The starting design is a nanobody (VHH) directed against a GRAM domain-containing protein from a Thermoplasmata archaeon, whose sequence here may represent a single domain.

Target: MDEFVLWEGKANLKMGIVKIAGELTITNKKLSFKSLSKEIEIKMRDIIRVEIVKKIIKRIKIETANQQYLFFVPRPENVFSLIKNFAGKKEGL

Starting nanobody: QVQLVESGGGSVQAGGSLRLSCAASGYTSSIKTVGWFRQAPGKEREGVAALGTSSGSTYYADSVKGRFTVSLDNAKNTVYLQMNSLKPEDTALYYCAAVNFEPSRLLPPEAYQYWGQGTQVTVSA

This is the structural model for those sequences.
């Protein structure tokens, strides 16, 4: 399946108590977050779990085998749904 | 489960109009995008229009802008494709499709979860 963009926009990546502002691009194959200080790529096939963390400001938690990522995004329920459709899927199945 | 049924296809002369309907049933509250696609013989299925069911946002292929309009009737769980100024090049099998997230652009068929069976549109010169 060819790669195509599902969504892109501004996002904050939470690292401990610090939030890093950047641009998040989500394709059917991966999430790509780019900022001045960080570049992170999360493959859809590596995502074990995606969920909305329901605190005062909602955020999306993305869990892989080795790491967890927390993103603040606009309309988090919508972004959650599009990730959920592709997370954990492997090509050829 | 969501079921989609297209209707309103038929034959029309160039310059004419048709309105297609995409009626949704089942778990329709989950539908956030309805898209229209078409496939002519020997060609790949292509996106024509898309509508966000909550936002009302609409997106169109360049080949149909200004001629086609997509709209929603929430009370009937039905999305319409109004096709005006039809050309022979619009001849195709038209499908509606749906997915559970709001659109930000036209998306390829692979992004959609549910599909109708299609309705034929034939435009004669």
């Amino acid at each position: 399946m060819d790669e195509f963009v599902l969504w892109e926009g501004k996002a904050n990546l939470k690292m401990g108590i610090v939030k890093i502002a950047g641009e998040l691009t989500i394709t059917n194959k991966k999430l790509s977050f780019k900022s001045l200080s960080k570049e992170i790529e999360i493959k859809m096939r590596d995502i074990i779990r995606v969920e909305i963390v329901k605190k005062i400001i909602k955020r999306i938690k993305i869990e892989t085998a080795n790491q967890q990522y927390l993103f603040f995004v606009p309309r988090p329920e919508n972004v959650f749904s599009l990730i959920k459709n592709f997370a954990g899927k492997k090509e050829g199945l | 489960q969501v079921q989609l049924v297209e209707s309103g296809g038929g034959s029309v002369q160039a310059g004419g109009s048709l309105r297609l309907s995409c009626a949704a049933s089942g778990y329709t509250s989950s539908i956030k995008t309805v898209g229209w696609f078409r496939q002519a013989p020997g060609k790949e299925r292509e996106g024509v229009a898309a509508l966000g069911t909550s936002s009302g946002s609409t997106y169109y292929a360049d080949s149909v802008k200004g001629r086609f309009t997509v709209s929603l009737d929430n009370a009937k769980n039905t999305v319409y494709l109004q096709m005006n100024s039809l050309k022979p090049e619009d001849t195709a099998l038209y499908y509606c499709a749906a997915v559970n997230f709001e659109p930000s652009r036209l998306l390829p068929p692979e992004a959609y979860q549910y599909w109708g069976q299609g309705t034929q549109v034939t435009v004669s010169a």

Residues are numbered sequentially along each chain, not by an antibody scheme. The nanobody docks through CDR3. Its N100, F101 and E102 meet the target helix bearing N78, L82 and N85, while S104 and R105 lie along the strand from L6 to E8. The binder's P108, E110 and A111 gather around the target's F4, near the N-terminus. All structures and effects described here are computed, and none is measured. Each round applies swaps to the best design so far, called the template, and is compared with it.

## Round 1

The binder receives F101→P, P108→L, A111→L and Q113→K. In the template, F101 rests on the target's L6 and L82, P108 and A111 lie against F4, and Q113 grazes N85. The combination is predicted to impair binding severely. No reliable pose emerges, and the loss cannot be assigned to any one swap.

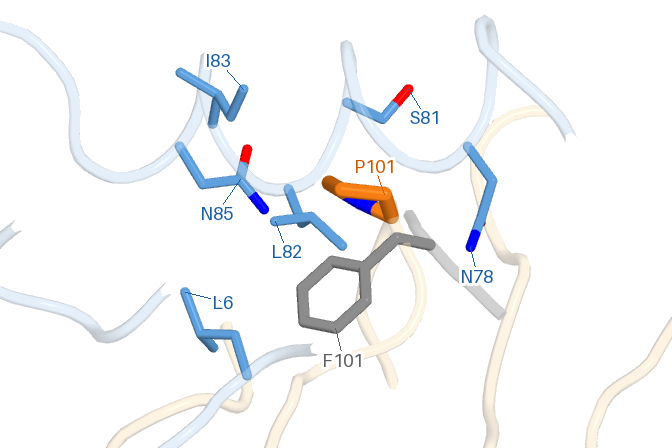
F101→P overlaid on the template's pose near L6, L82 and N85, with the old side chain gray, the new one orange and target residues blue. Each close-up shows one of several predicted models, with close polar atoms joined by dashes; the text goes by what most predictions agree on, which may be fewer bonds.

## Round 2

P108→L is tested alone, replacing a proline that sits against the target's F4. A large drop in affinity is expected, with no dependable pose. Leucine is also nonpolar, so the ring's compact shape or its restraint on the backbone probably matters.

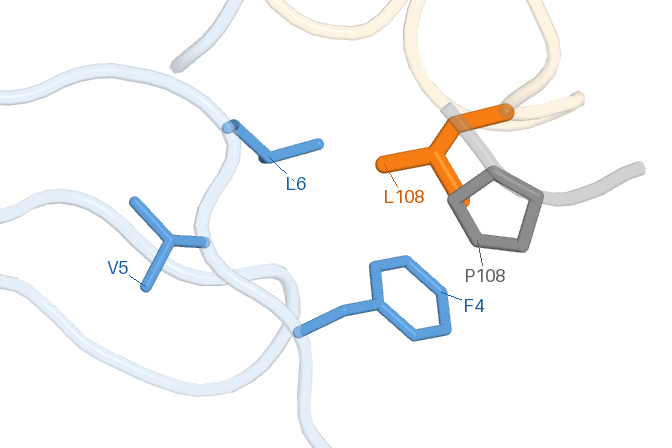
P108→L beside the target's F4, V5 and L6.

## Round 3

The swaps are N100→T, E102→Y, P108→V and E110→V. N100 hydrogen-bonds to the target's N85, E102 meets N78 through packing and a backbone hydrogen bond, and P108 and E110 touch F4, the latter also reaching M1. Together they are predicted to impair binding greatly. Docking becomes uncertain, perhaps because both ends of the interface change at once.

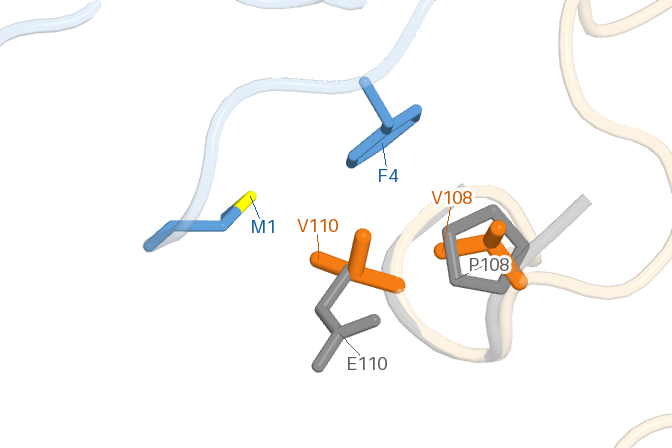
E110→V and P108→V overlaid on the template's pose near the target's M1 and F4.

## Round 4

This round combines N100→G, E102→K, R105→K and L107→F. N100 and E102 bond to the target's helix, R105 lies on V5 and forms a salt bridge with E8, and L107 brushes V5 and L6. Affinity is expected to fall sharply, and no trustworthy pose results. Reversing the charge at 102 near the target's R75 is one possible cause among several.

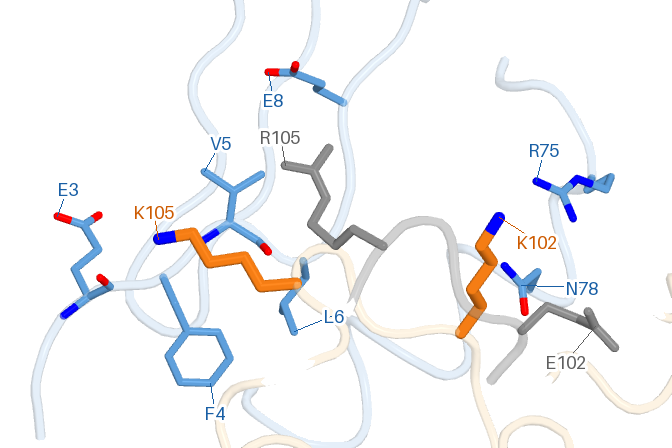
E102→K and R105→K overlaid on the template's pose near the target's E8, R75 and N78.

## Round 5

N100→I replaces the amide that hydrogen-bonds to the target's N85. The swap is predicted to impair binding. Isoleucine only skims S81 and N85, and its side chain cannot hydrogen-bond, which probably makes it a poor partner for this polar patch.

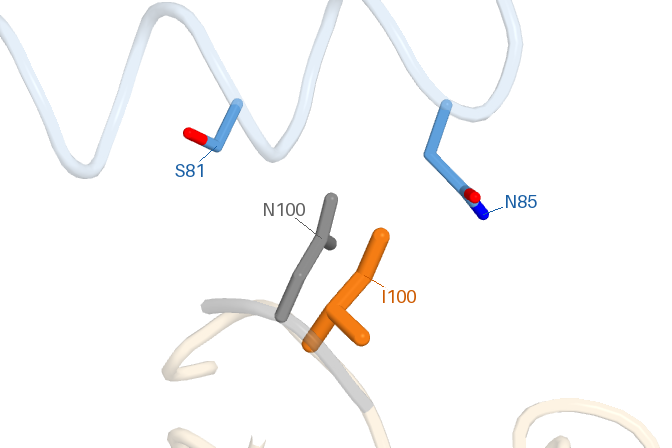
N100→I beside the target's S81 and N85.

## Round 6

A111→V enlarges a small side chain resting on the target's F4. Reduced affinity is expected. Valine still touches F4, so the contacts do not explain the loss, though its branching may suit the loop less well.

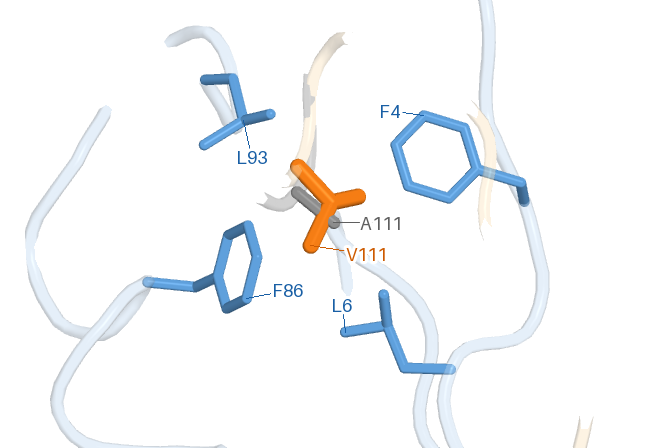
A111→V near the target's F4, L6 and F86.

## Round 7

S104→F accompanies A111→S. The serine at 104 hydrogen-bonds to the backbone of the target's L6, and the alanine contacts F4. The pair is predicted to impair binding heavily, leaving no credible pose. A bulky ring might crowd the strand, but neither swap is tested separately.

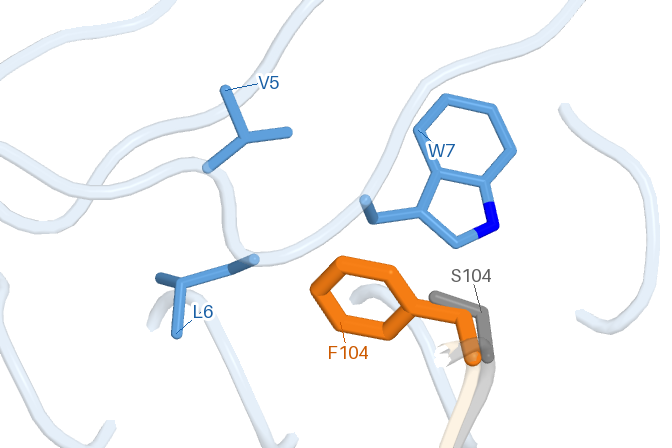
S104→F overlaid on the template's pose along the target's V5, L6 and W7.

## Round 8

F101→I changes the aromatic residue lying across the target's L6 and L82. This is expected to reduce affinity drastically, and the complex cannot be placed with confidence. Hydrophobicity alone seems insufficient; a broad, flat ring may be needed to span strand and helix.

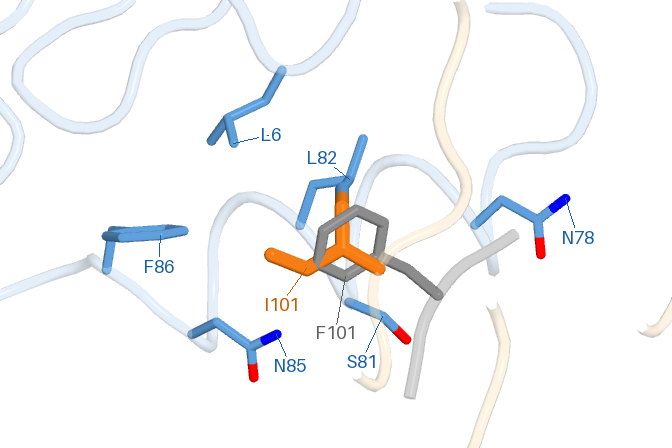
F101→I among the target's L6, S81, L82 and N85.

## Round 9

N100→D and R105→S alter the binder's hydrogen bond to the target's N85 and its contacts with V5 and E8. The prediction is for impaired binding. Aspartate keeps the bond to N85, whereas serine has no stable contact. The lost salt bridge and packing are the likelier cause, although the new charge at 100 may contribute.

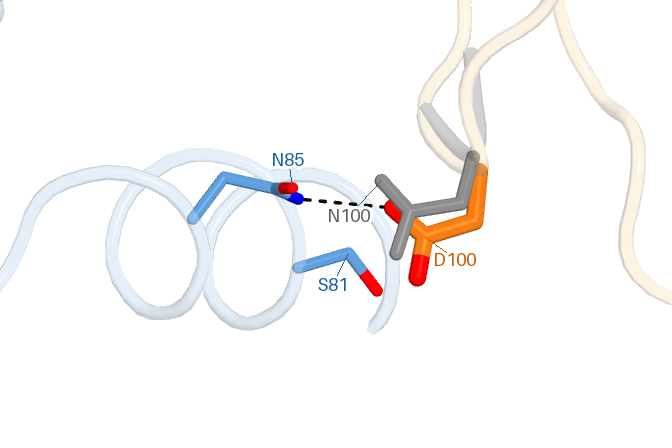
N100→D beside the target's S81 and N85.

## Round 10

P108→N puts a polar amide where proline meets the target's F4. Affinity is expected to be greatly reduced, and the pose is unreliable. As with leucine, losing the rigid ring may unsettle the loop.

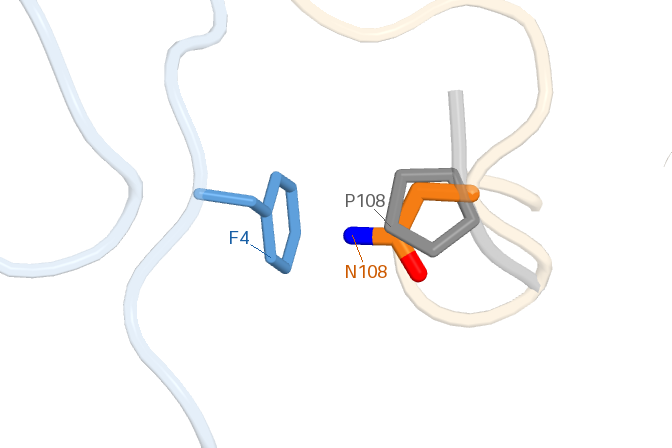
P108→N overlaid on the template's pose at the target's F4.

## Round 11

F101→L and A111→L replace the residues lying on the target's L6 and L82 and on F4, respectively. The result is a strong predicted impairment of binding, without a convincing pose. Either could be responsible, since removing the ring at 101 and enlarging 111 each carried a cost earlier.

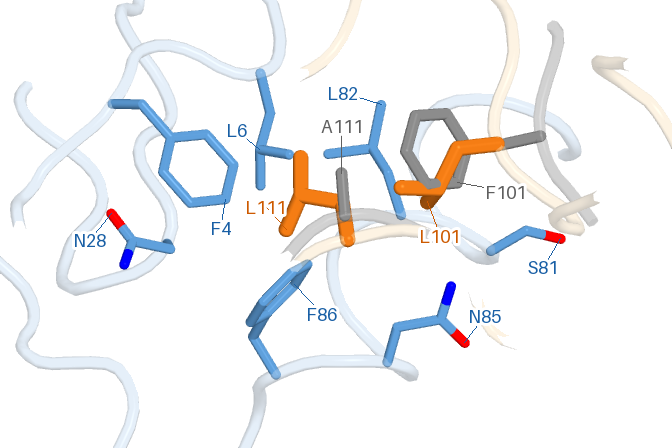
F101→L and A111→L near the target's F4, L6 and L82.

## Round 12

V99→L lengthens a binder residue that only grazes the target's N85. The swap is predicted to improve binding, and the variant becomes the template. L99 has no persistent target contact, so direct contacts do not account for the gain; it may instead support the shape of CDR3.

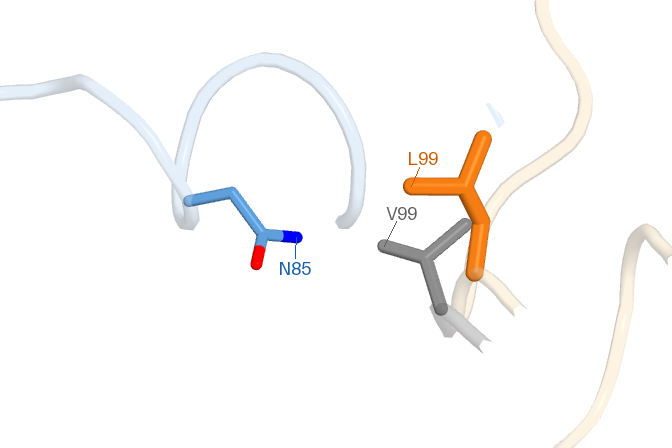
V99→L near the target's N85.

## Round 13

P108→V substitutes a compact, branched side chain for the proline on the target's F4. It is expected to reduce affinity, and L99 remains the only adopted change. Valine keeps the F4 contact, but the binder's F101 loses its packing against N85. This suggests that proline helps position other parts of the loop.

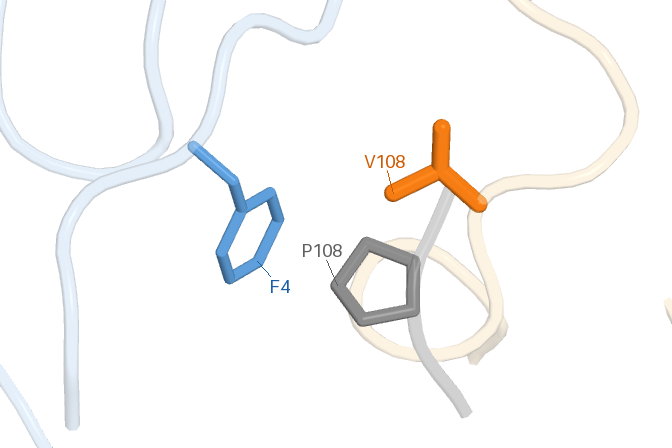
P108→V against the target's F4.

## Round 14

S104→T is paired with Q113→L. In the current template, S104 lies against the target's W7 and hydrogen-bonds to the backbones of L6 (through its own backbone) and E8, while Q113 hydrogen-bonds to N85. Enhanced affinity is expected, and both swaps are kept. Threonine preserves the strand contacts, and leucine only brushes N85. Threonine's preference for extended backbones may help, but the contacts show no clear gain and neither swap is isolated.

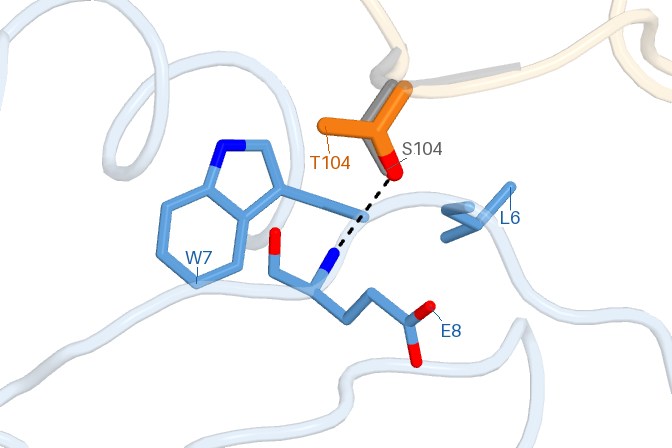
S104→T along the target's L6, W7 and E8.

## Round 15

The swaps are T33→S in CDR1 and L106→F, L107→P and E110→W in CDR3. T33 and L106 have no lasting target contact, L107 rests on the target's L6, and E110 touches M1. The set is predicted to improve binding and enters the template.

W110 now covers the target's M1, F4, N28 and F86, P107 meets F4 and L6, F106 grazes F4, and S33 still has no stable contact. Elsewhere in the binder, F101 gains packing on N78 and R105 on F4, while A111 leaves F4. Fuller burial of this largely nonpolar patch is a plausible reason, though the credit belongs to the group.

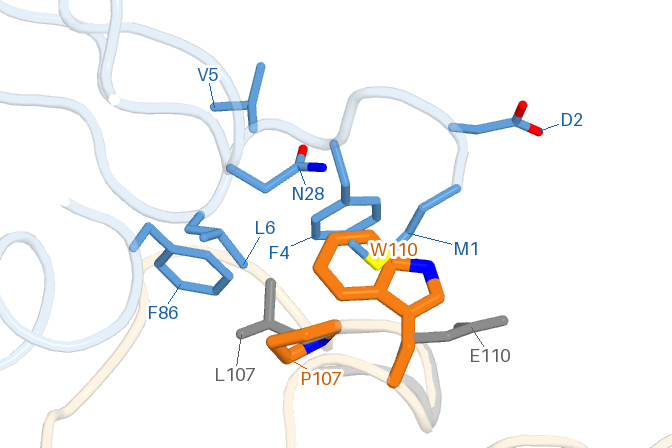
E110→W and L107→P near the target's M1, F4, L6, N28 and F86.

## Round 16

E102→Q comes with P103→R. E102 now packs and forms a salt bridge with the target's R75, besides its backbone bond to N78; P103 lightly touches L6. A steep reduction in affinity is expected, and no dependable pose is found. Removing the acid and adding a positive charge near R75 may be unfavorable, as may losing proline's rigidity.

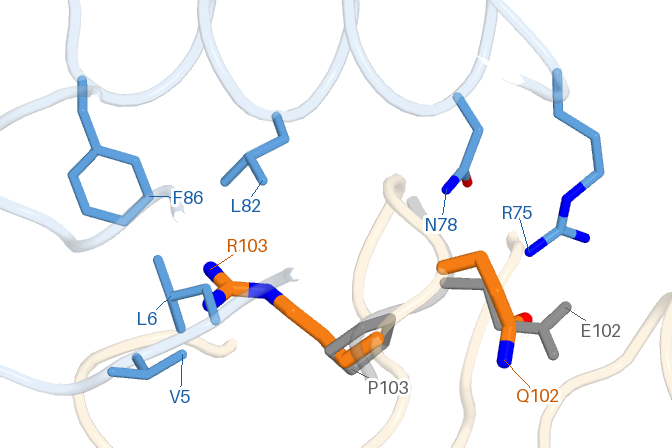
E102→Q and P103→R overlaid on the template's pose near the target's L6, R75 and N78.

## Round 17

E102→F alone replaces the glutamate that engages the target's R75 and N78. Binding is predicted to be impaired. The backbone bond to N78 survives, but the salt bridge and packing with R75 disappear, suggesting that the acidic side chain contributes in its own right.

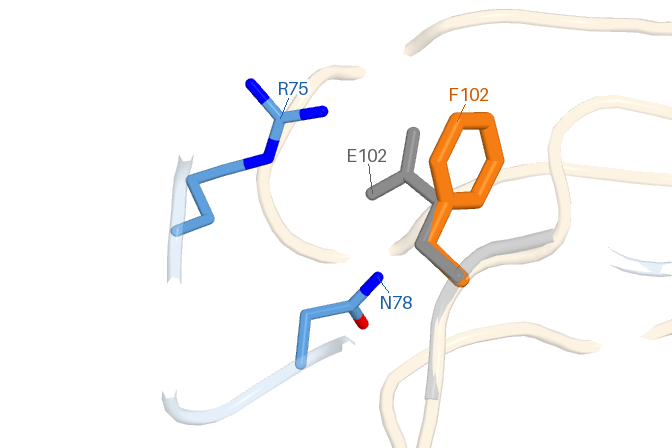
E102→F beside the target's R75 and N78.

## Round 18

P108→S places a small hydroxyl side chain where proline contacts the target's F4. The swap is expected to reduce affinity substantially and yields no reliable pose. Small size is apparently no substitute for proline's restraint and nonpolar surface.

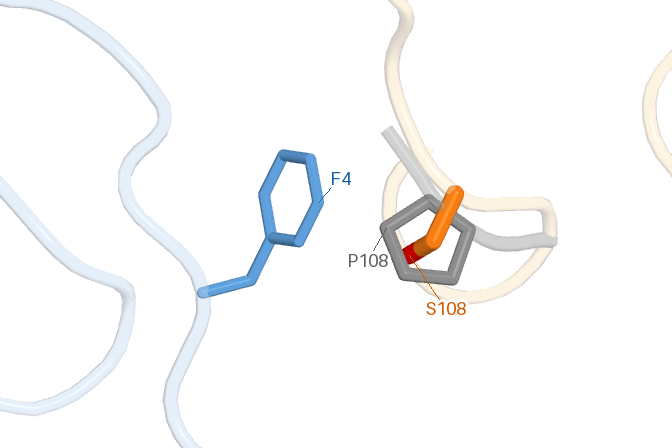
P108→S overlaid on the template's pose at the target's F4.

## Final design and preferences of the target

The best design is the template from round 15, carrying T33→S, V99→L, S104→T, L106→F, L107→P, E110→W and Q113→L. It is predicted to bind far better than the starting nanobody, with a confidently modelled interface.

Final nanobody: QVQLVESGGGSVQAGGSLRLSCAASGYTSSIKSVGWFRQAPGKEREGVAALGTSSGSTYYADSVKGRFTVSLDNAKNTVYLQMNSLKPEDTALYYCAALNFEPTRFPPPWAYLYWGQGTQVTVSA

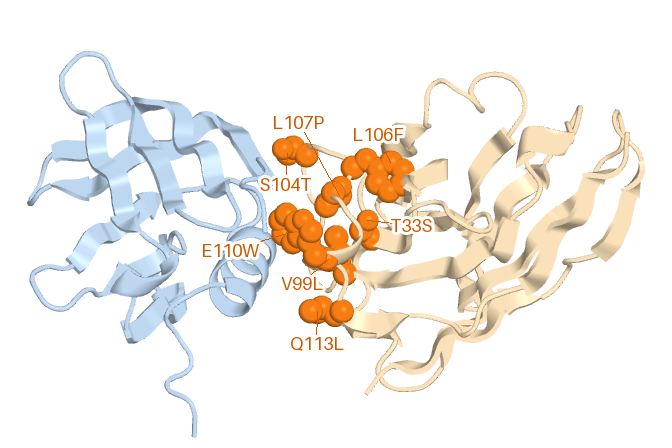
The final complex, with the target pale blue, the binder pale orange and side chains that differ from the start as orange spheres.

The predictions favor a CDR3 that bridges the target's N-terminal segment and its helix. They favor phenylalanine at binder position 101, across L6 and L82, and proline at 108, against F4. The designs with the best predicted binding also have P107 and W110 covering the patch around F4, and leucine at 99 and 113, although only L99 is tested alone.

Around these nonpolar contacts, the predictions favor matched polar groups on the binder: a hydrogen-bonding residue at 100 for the target's N85, glutamate at 102 for R75, threonine or serine at 104 along the strand, and arginine at 105 for E8. They argue against replacing P108, exchanging F101 for an aliphatic residue, enlarging A111, or putting hydrophobic side chains at 100 and 102.